The target was an ArsR family transcriptional regulator from Haloferacales.

Target sequence: MLVIENGKTLAEQELFALMSAPAVPDLLRVADEPLTVKELSCRADVPLSTAYREVKRLHEAALFEKSIMVDHSDGRHVAQYHRTFERMEVSVTDDGLRIELAG

Starting binder sequence: SAEEIERAKKELLRLADELRKAVKRGDEKEARRVNRKVKKKLREVGMEKKGFIFSVDSFKNPELVLQAIKILEKFVNRRLKPQ

Modelled complex:
């Protein structure tokens, strides 16, 4: 059995689908600081539409945190995202498959 | 170098395939041997320092090990890239 803990429990299939999506490892890799979706798309080499979709899924699952930055050049509010954890352990024990996030 | 990174990626994917095959045929002894090679290679290429740990301690449920291998392959294929 597998659970990601951030105040919310995902169904096992939904969690595996999210973690197995082609772009998710790339987005997680580059998201160690607050970045806009365009910056994530560029750094992860992921199409912009894919990045928007997967970032939304990651934020809904609490794997990304959203923050608002004010662009000092024009005062616009810009959404930025970063991953909420530093480590991921994929483990299989007698109790099952587990993904553990820590930070 | 980019060539060293690509070579490491190919070796990890080769080991993941060996692990999958051993698990599918029920060869736990070989699966454990290959699993140790996977863990050593992940450490050597710095994926553990980058925060990814792969830990298979039980082969009791082979279908779960196969799921873990799929996750491993996705992260190796995507996180070991030339810059």

All the structures and binding effects described here were predicted by computation, and none was measured in a laboratory.

In the first round, it seemed that the binder mutation Ser58Glu left predicted affinity for the target lower. This loop serine had lain against the target's Thr93 and Asp94, hydrogen-bonding to the aspartate. Glutamate kept a backbone hydrogen bond to target Val92, but lost the bond to Asp94 and set one negative charge beside another. That exchange probably accounted for the cost in this setting. The starting design remained the parent, the best design so far and the basis for the next mutation.

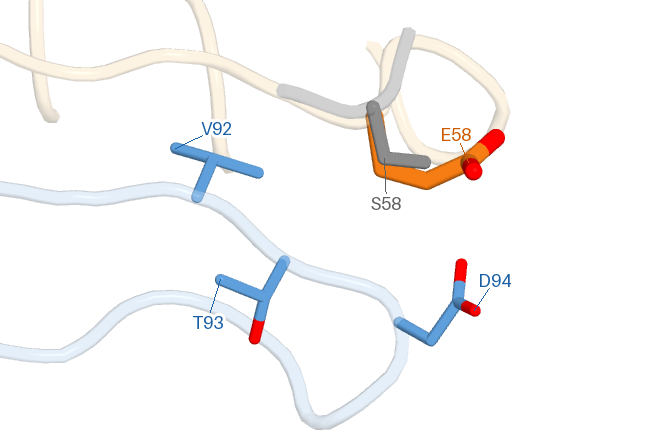
Ser58Glu beside target Val92, Thr93 and Asp94, with the old side chain in gray, the new one in orange and target residues in blue. Here and below, any dashes link polar atoms that lie close in one sampled model; the text follows the consensus of the predictions, so the two can differ.

When Arg79Tyr was applied in round two, contact with the target was predicted to strengthen. The arginine, in the binder's third helix, had rested against only the target's Arg29. Tyrosine kept that contact and reached target Pro25 and Leu28 as well. A neutral aromatic ring plausibly suited two nonpolar side chains and an arginine better than another positive charge did. This variant became the parent.

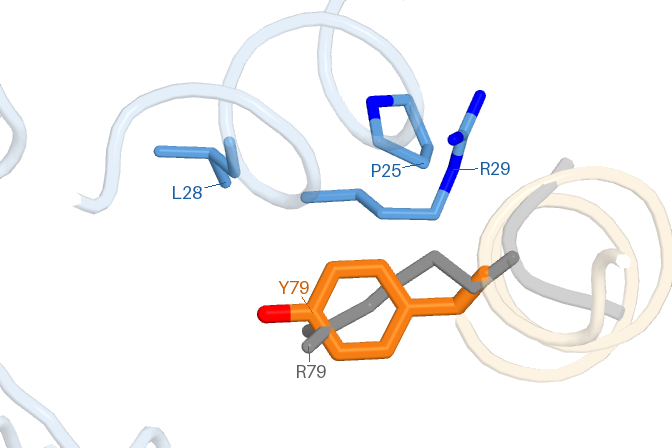
Arg79Tyr with target Pro25, Leu28 and Arg29.

Due to Ser58Pro, in round three, the modelled interaction was severely undermined. The serine had made hydrogen bonds to the target's Val92 and Asp94, but the proline variant could not be placed reliably on the target, so there were no new contacts to compare. Proline lacks a backbone amide hydrogen and restricts the shape of the chain, and either property might have disturbed this loop. The mutation was dropped.

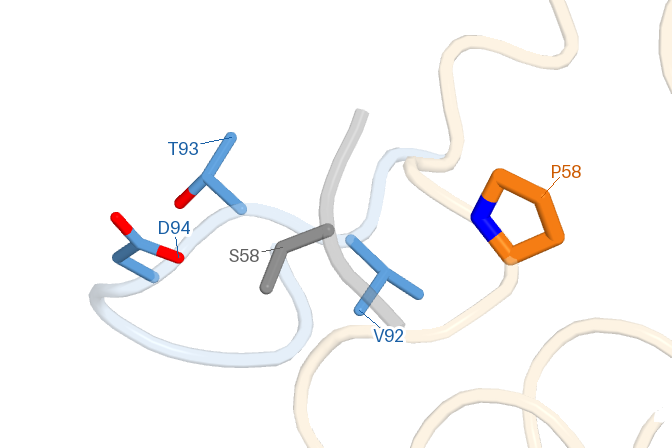
Ser58Pro laid onto the parent's pose, with target Val92, Thr93 and Asp94.

In round four, Arg78Ala appeared to leave computed affinity far higher. From the third helix, the arginine had formed a salt bridge with the target's Asp26. Alanine gave that up, yet still sat against target Pro25 and Asp26 and kept its backbone hydrogen bond to target Arg29. Meanwhile, binder Lys81 picked up a salt bridge with Asp26 and stopped leaning on Arg29, and binder Tyr79 lost touch with target Leu28.

Perhaps a small, helix-favoring residue fitted more easily while the lysine took over the charge pairing, though the contacts did not fully explain so large a gain. The new parent carried Arg78Ala + Arg79Tyr.

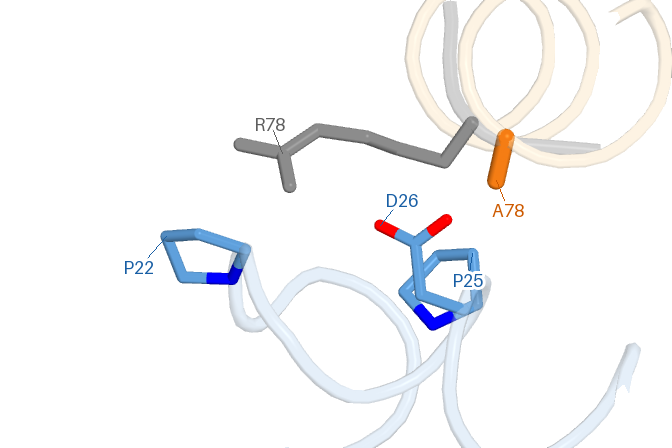
Arg78Ala with target Pro22, Pro25 and Asp26.

With Lys50Tyr in place for round five, binding was expected to weaken. Both the lysine and the tyrosine at this binder loop position only grazed the target's Glu86, so direct contacts offered no explanation. Losing a positive charge in the neighborhood of a glutamate was one possible cause. The parent kept its lysine.

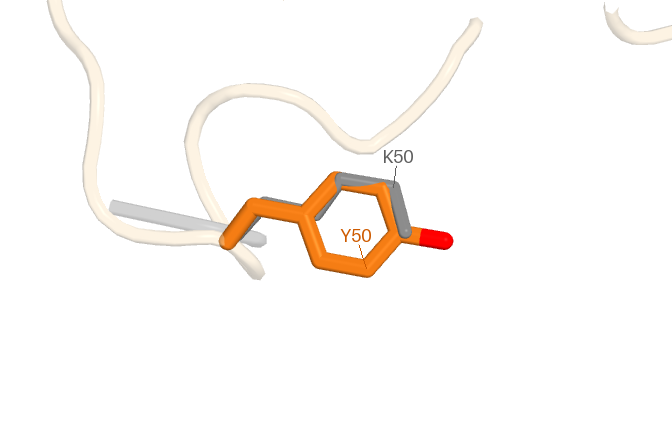
Lys50Tyr, with no target residue near enough to be drawn.

Round six brought Phe75Val, which undermined the predicted interaction. The phenylalanine had reached from the third helix into a hydrophobic patch formed by the target's Pro25, Leu28 and Met88, whereas valine merely brushed target Met19. Binder Ile71 gained contact with target Ile99, and binder Lys74 with Met19, but these evidently did not compensate. Valine was probably too short to fill the space, and the phenylalanine stayed.

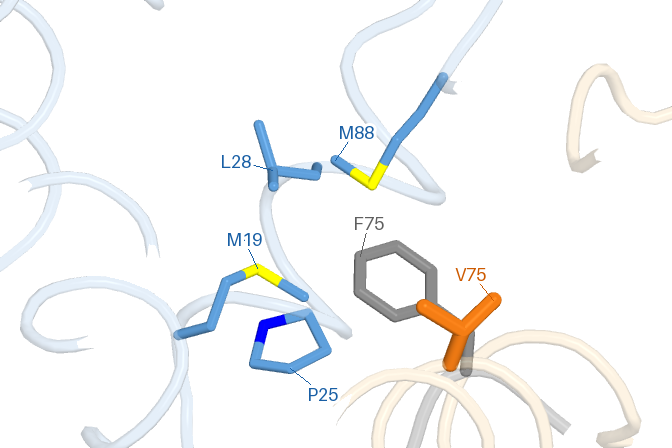
Phe75Val with target Met19, Pro25, Leu28 and Met88.

It seemed that Phe54Val, in round seven, lowered the modelled affinity. This position lay in the binder strand that paired with a strand of the target. Valine actually sat more snugly against target Val90 than phenylalanine had, and binder Ile71 gained contact with target Met19. However, binder Phe52 came away from Val90, and binder Leu64 from target Leu97. The large ring may have been holding its neighbors in position, and it was retained.

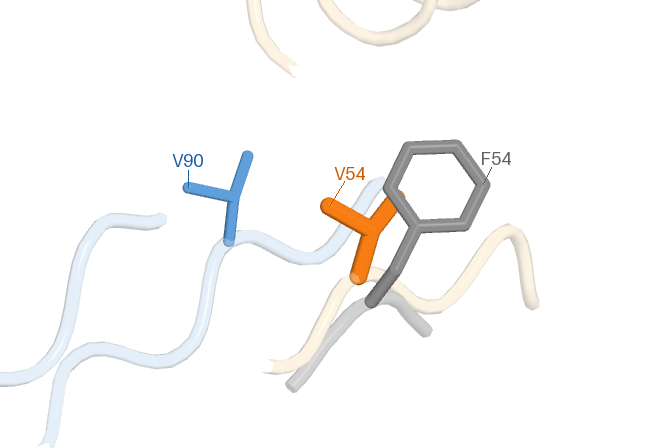
Phe54Val with target Val90.

When Ser58Glu was applied again in round eight, now on the Arg78Ala + Arg79Tyr parent, predicted binding persisted essentially unchanged. Glutamate once more traded the hydrogen bond to target Asp94 for a pairing of like charges. This time it also nestled against target Val92, and binder Phe75 gained contact with target Met19, which may have offset the loss. The mutation was not kept, but it showed that one substitution could fare differently in different parents.

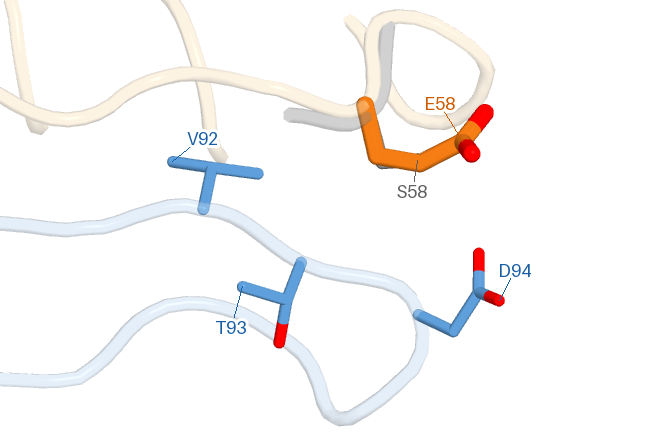
Ser58Glu with target Val92, Thr93 and Asp94.

Due to Leu64Ala, in round nine, the computed interaction was reinforced. Leucine, in the third helix, had touched the target's Gly96 and Leu97, and the smaller alanine touched both of those and target Val92 too. Farther along the helix, binder Lys70 now met target Ser20, and binder Ile71 met target Met19 and Ile99. Removing bulk apparently let the helix settle more fully against the target. Leu64Ala joined the two mutations already in the parent.

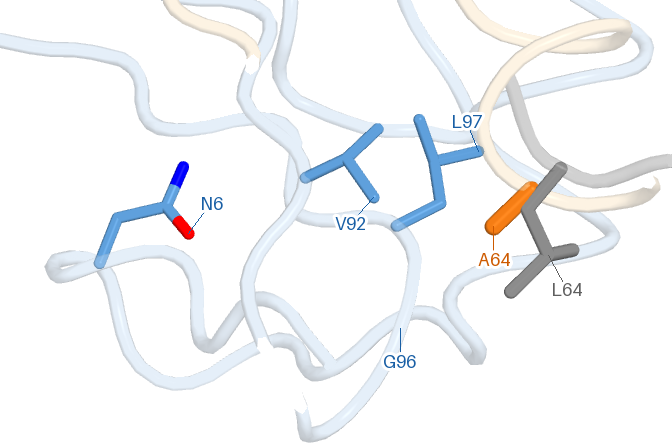
Leu64Ala with target Asn6, Val92, Gly96 and Leu97.

In round ten, Ile71His appeared to leave predicted affinity far lower. The isoleucine had projected from the third helix into a cluster of the target's Phe16, Met19, Val90 and Ile99. Histidine kept all but Phe16, while binder Gln67 lost target Phe16 and Leu97, and binder Lys70 lost target Ser20. A polar ring was probably costly to bury in such oily surroundings, and its shape may have shifted the helix. The parent stood.

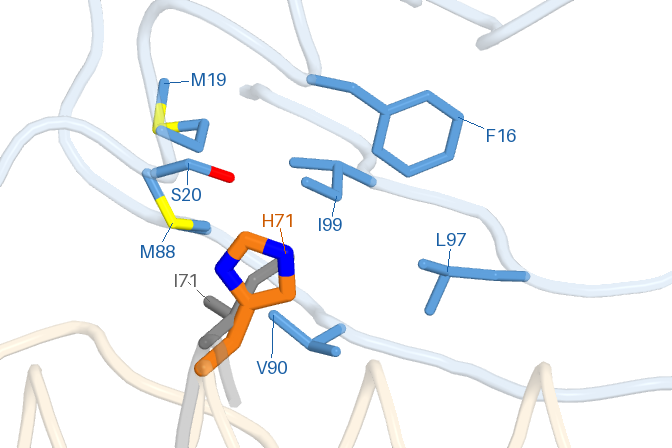
Ile71His among target residues including Phe16, Met19, Val90 and Ile99.

When Ser55Lys was introduced in round eleven, binding was expected to hold roughly steady. The serine's contact with target Ser91 disappeared, but the backbone hydrogen bonds to target Val90 and Val92 survived. This strand position seemed to work mainly through its backbone, which lysine could supply equally well. With nothing gained, the parent kept serine.

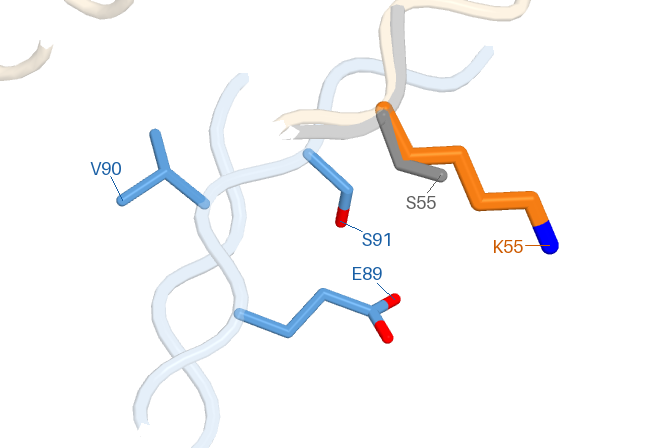
Ser55Lys with target Glu89, Val90 and Ser91.

Owing to Ala64Ile, the modelled interaction weakened in round twelve. Isoleucine touched the same target residues as alanine, Val92, Gly96 and Leu97, and binder Phe54 gained contact with target Val90. But binder Lys60 lost both its packing and its salt bridge with target Asp94, and binder Gln67 parted from Leu97. Like leucine before it, isoleucine may have propped the helix away from the surface. Alanine remained.

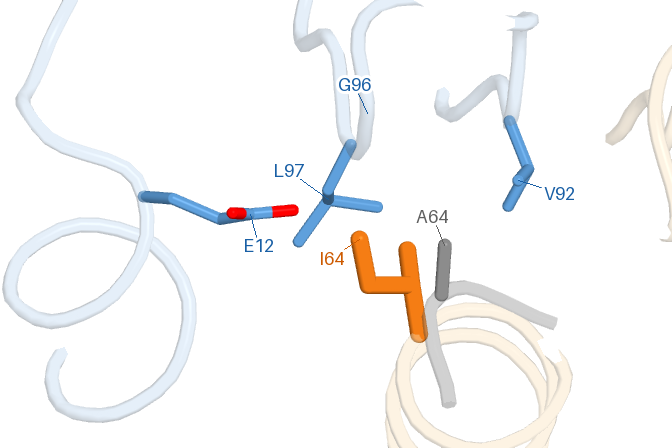
Ala64Ile with target Glu12, Val92, Gly96 and Leu97.

It seemed that Phe52His, in round thirteen, left computed affinity lower. From the binder's strand, phenylalanine had covered the target's Met88 and Val90, while histidine scarcely reached Met88. A new hydrogen bond from binder Tyr79 to the backbone of target Arg29 did not make up the difference. The smaller, more polar ring was presumably a poorer match for these hydrophobic partners, and it was set aside.

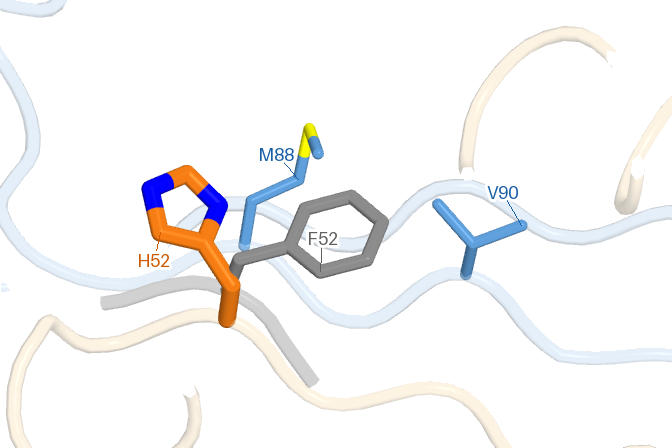
Phe52His with target Met88 and Val90.

Once Ala68Thr was applied in round fourteen, the hold on the target was predicted to loosen. Alanine, in the third helix, had only skimmed the target's Val90, Val92 and Leu97. Threonine pressed against the latter two, and binder Ile71 also reached Leu97. In exchange, binder Val56 lost Val92, and binder Ala64 lost both Val92 and Leu97. The branched side chain seemed to win its contacts by crowding out its neighbors, and it was not carried forward.

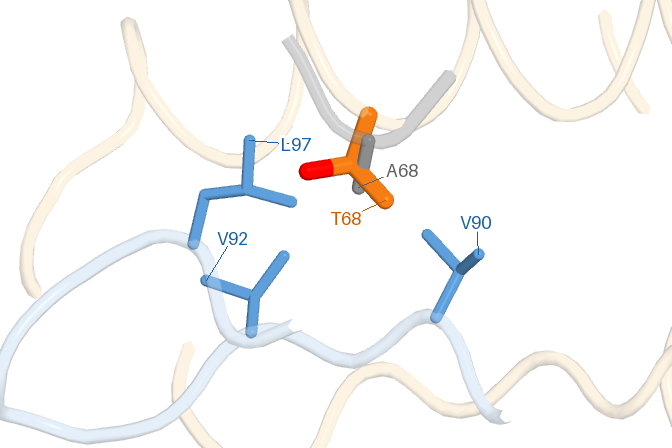
Ala68Thr with target Val90, Val92 and Leu97.

Under Lys60Asn, in round fifteen, the computed interaction was largely undisturbed. The loop lysine had lain against target Asp94 in a salt bridge, and asparagine offered the same residue a hydrogen bond. One polar partner apparently served about as well as the other, and the parent did not change.

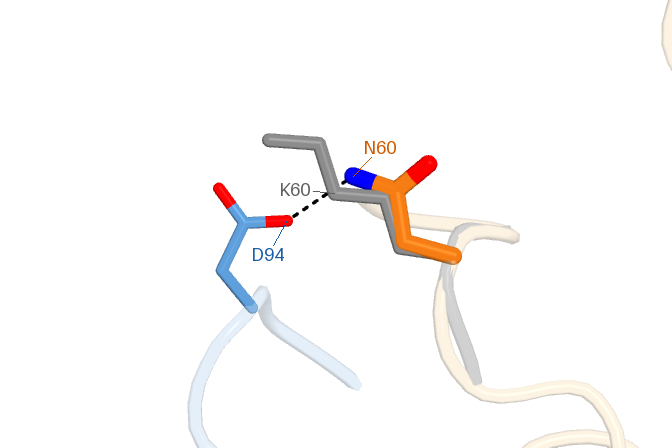
Lys60Asn with target Asp94.

In round sixteen, Lys70Glu seemed to leave predicted affinity about where it was. This third-helix lysine had touched the target's Phe16 and Ser20, and glutamate kept only Phe16. Neither partner was charged, which may explain why reversing the charge mattered so little. The parent retained lysine.

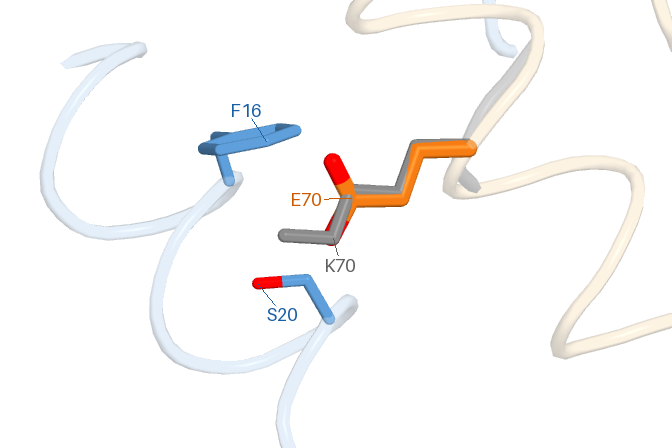
Lys70Glu with target Phe16 and Ser20.

When Ala64Gly was applied in round seventeen, modelled binding stayed much the same. Alanine had rested on the target's Val92, Gly96 and Leu97, whereas glycine made only glancing contact with Val92 and Leu97. Its neighbors filled in, with binder Asn61 meeting Gly96 and binder Val65 meeting Val92. Taken with leucine and isoleucine, this suggested that being small mattered more here than the residue's own contacts. Alanine stayed in the parent.

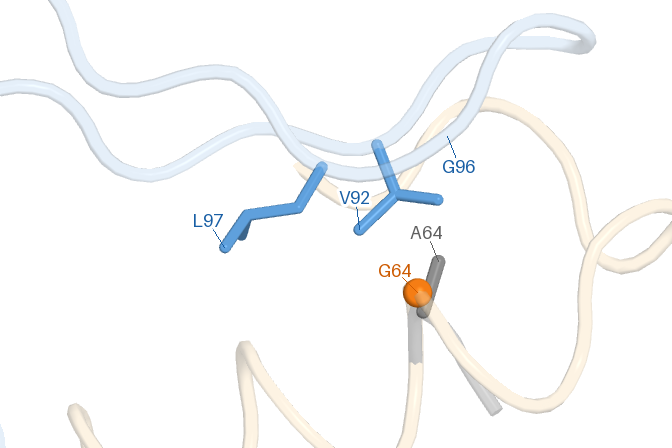
Ala64Gly with target Val92, Gly96 and Leu97.

Due to Phe52Pro, in round eighteen, the predicted interaction was undermined. Proline still touched target Met88 but no longer target Val90, and the backbone hydrogen bond between binder Gly51 and Met88 vanished. Binder Ile71 also lost target Ile99, although binder Phe54 reached Val90 and binder Tyr79 bonded to the backbone of target Arg29. Like histidine, proline probably gave too little hydrophobic cover, and it appeared to fray the strand pairing as well. It was not adopted.

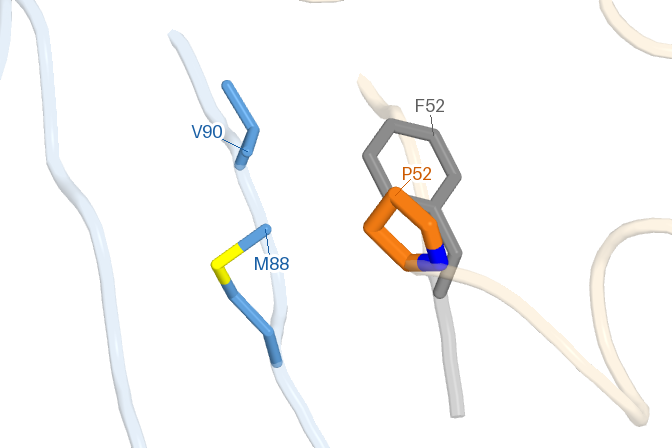
Phe52Pro with target Met88 and Val90.

In round nineteen, it appeared that Lys70Ser left computed affinity roughly level. Where lysine had touched the target's Phe16 and Ser20, serine made no lasting contact with the target at all. Together with the glutamate result, that implied this helix position contributed little, and the parent stayed as it was.

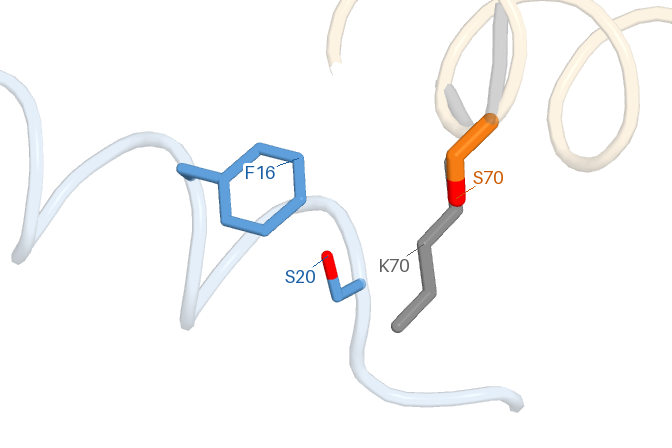
Lys70Ser with target Phe16 and Ser20.

The best design overall was therefore the parent from round nine, Leu64Ala + Arg78Ala + Arg79Tyr. It ranked far above the starting binder in predicted binding, and its interface was modelled with confidence.

Final binder sequence: SAEEIERAKKELLRLADELRKAVKRGDEKEARRVNRKVKKKLREVGMEKKGFIFSVDSFKNPEAVLQAIKILEKFVNAYLKPQ

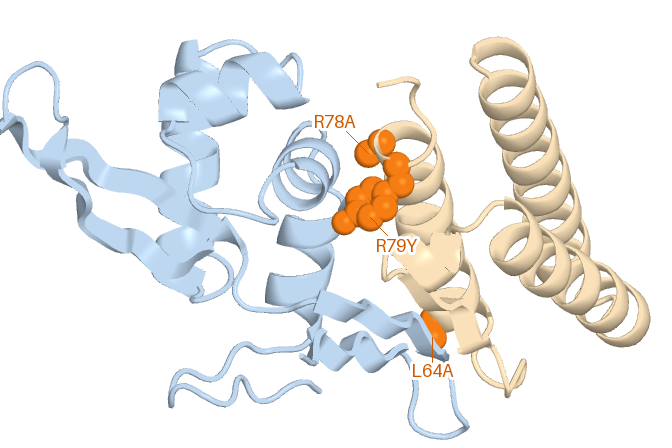
The whole final complex, with the target in pale blue, the binder in pale orange and the side chains of Leu64Ala + Arg78Ala + Arg79Tyr as orange spheres.

So what did this target want from a binder? The predictions favored a strand and a helix working together. Binder Gly51, Ile53, Ser55, Asp57 and Ser58 paired backbone to backbone with the target's Met88, Val90 and Val92. Beside that pairing, substantial hydrophobic side chains were preferred: binder Phe52 over target Met88 and Val90, binder Ile71 among target Phe16, Met19, Val90 and Ile99, and binder Phe75 against target Met19, Pro25, Leu28 and Met88. Binder Phe54 probably supported this packing indirectly.

Elsewhere on the binder's helix, the predictions favored alanine or glycine at position 64, alanine at 68 and 78, and tyrosine over arginine at 79. Near target Asp94, they accepted polar partners, with serine at binder position 58 and lysine or asparagine at 60. Binder positions 55 and 70 tolerated the substitutions tried.

The things to avoid in the binder, by these predictions, were proline at 52 or 58, histidine at 52 or 71, shrinking 54 or 75 to valine, and extra bulk at 64 or 68. Glutamate at 58, facing the target's aspartate, was neutral at best.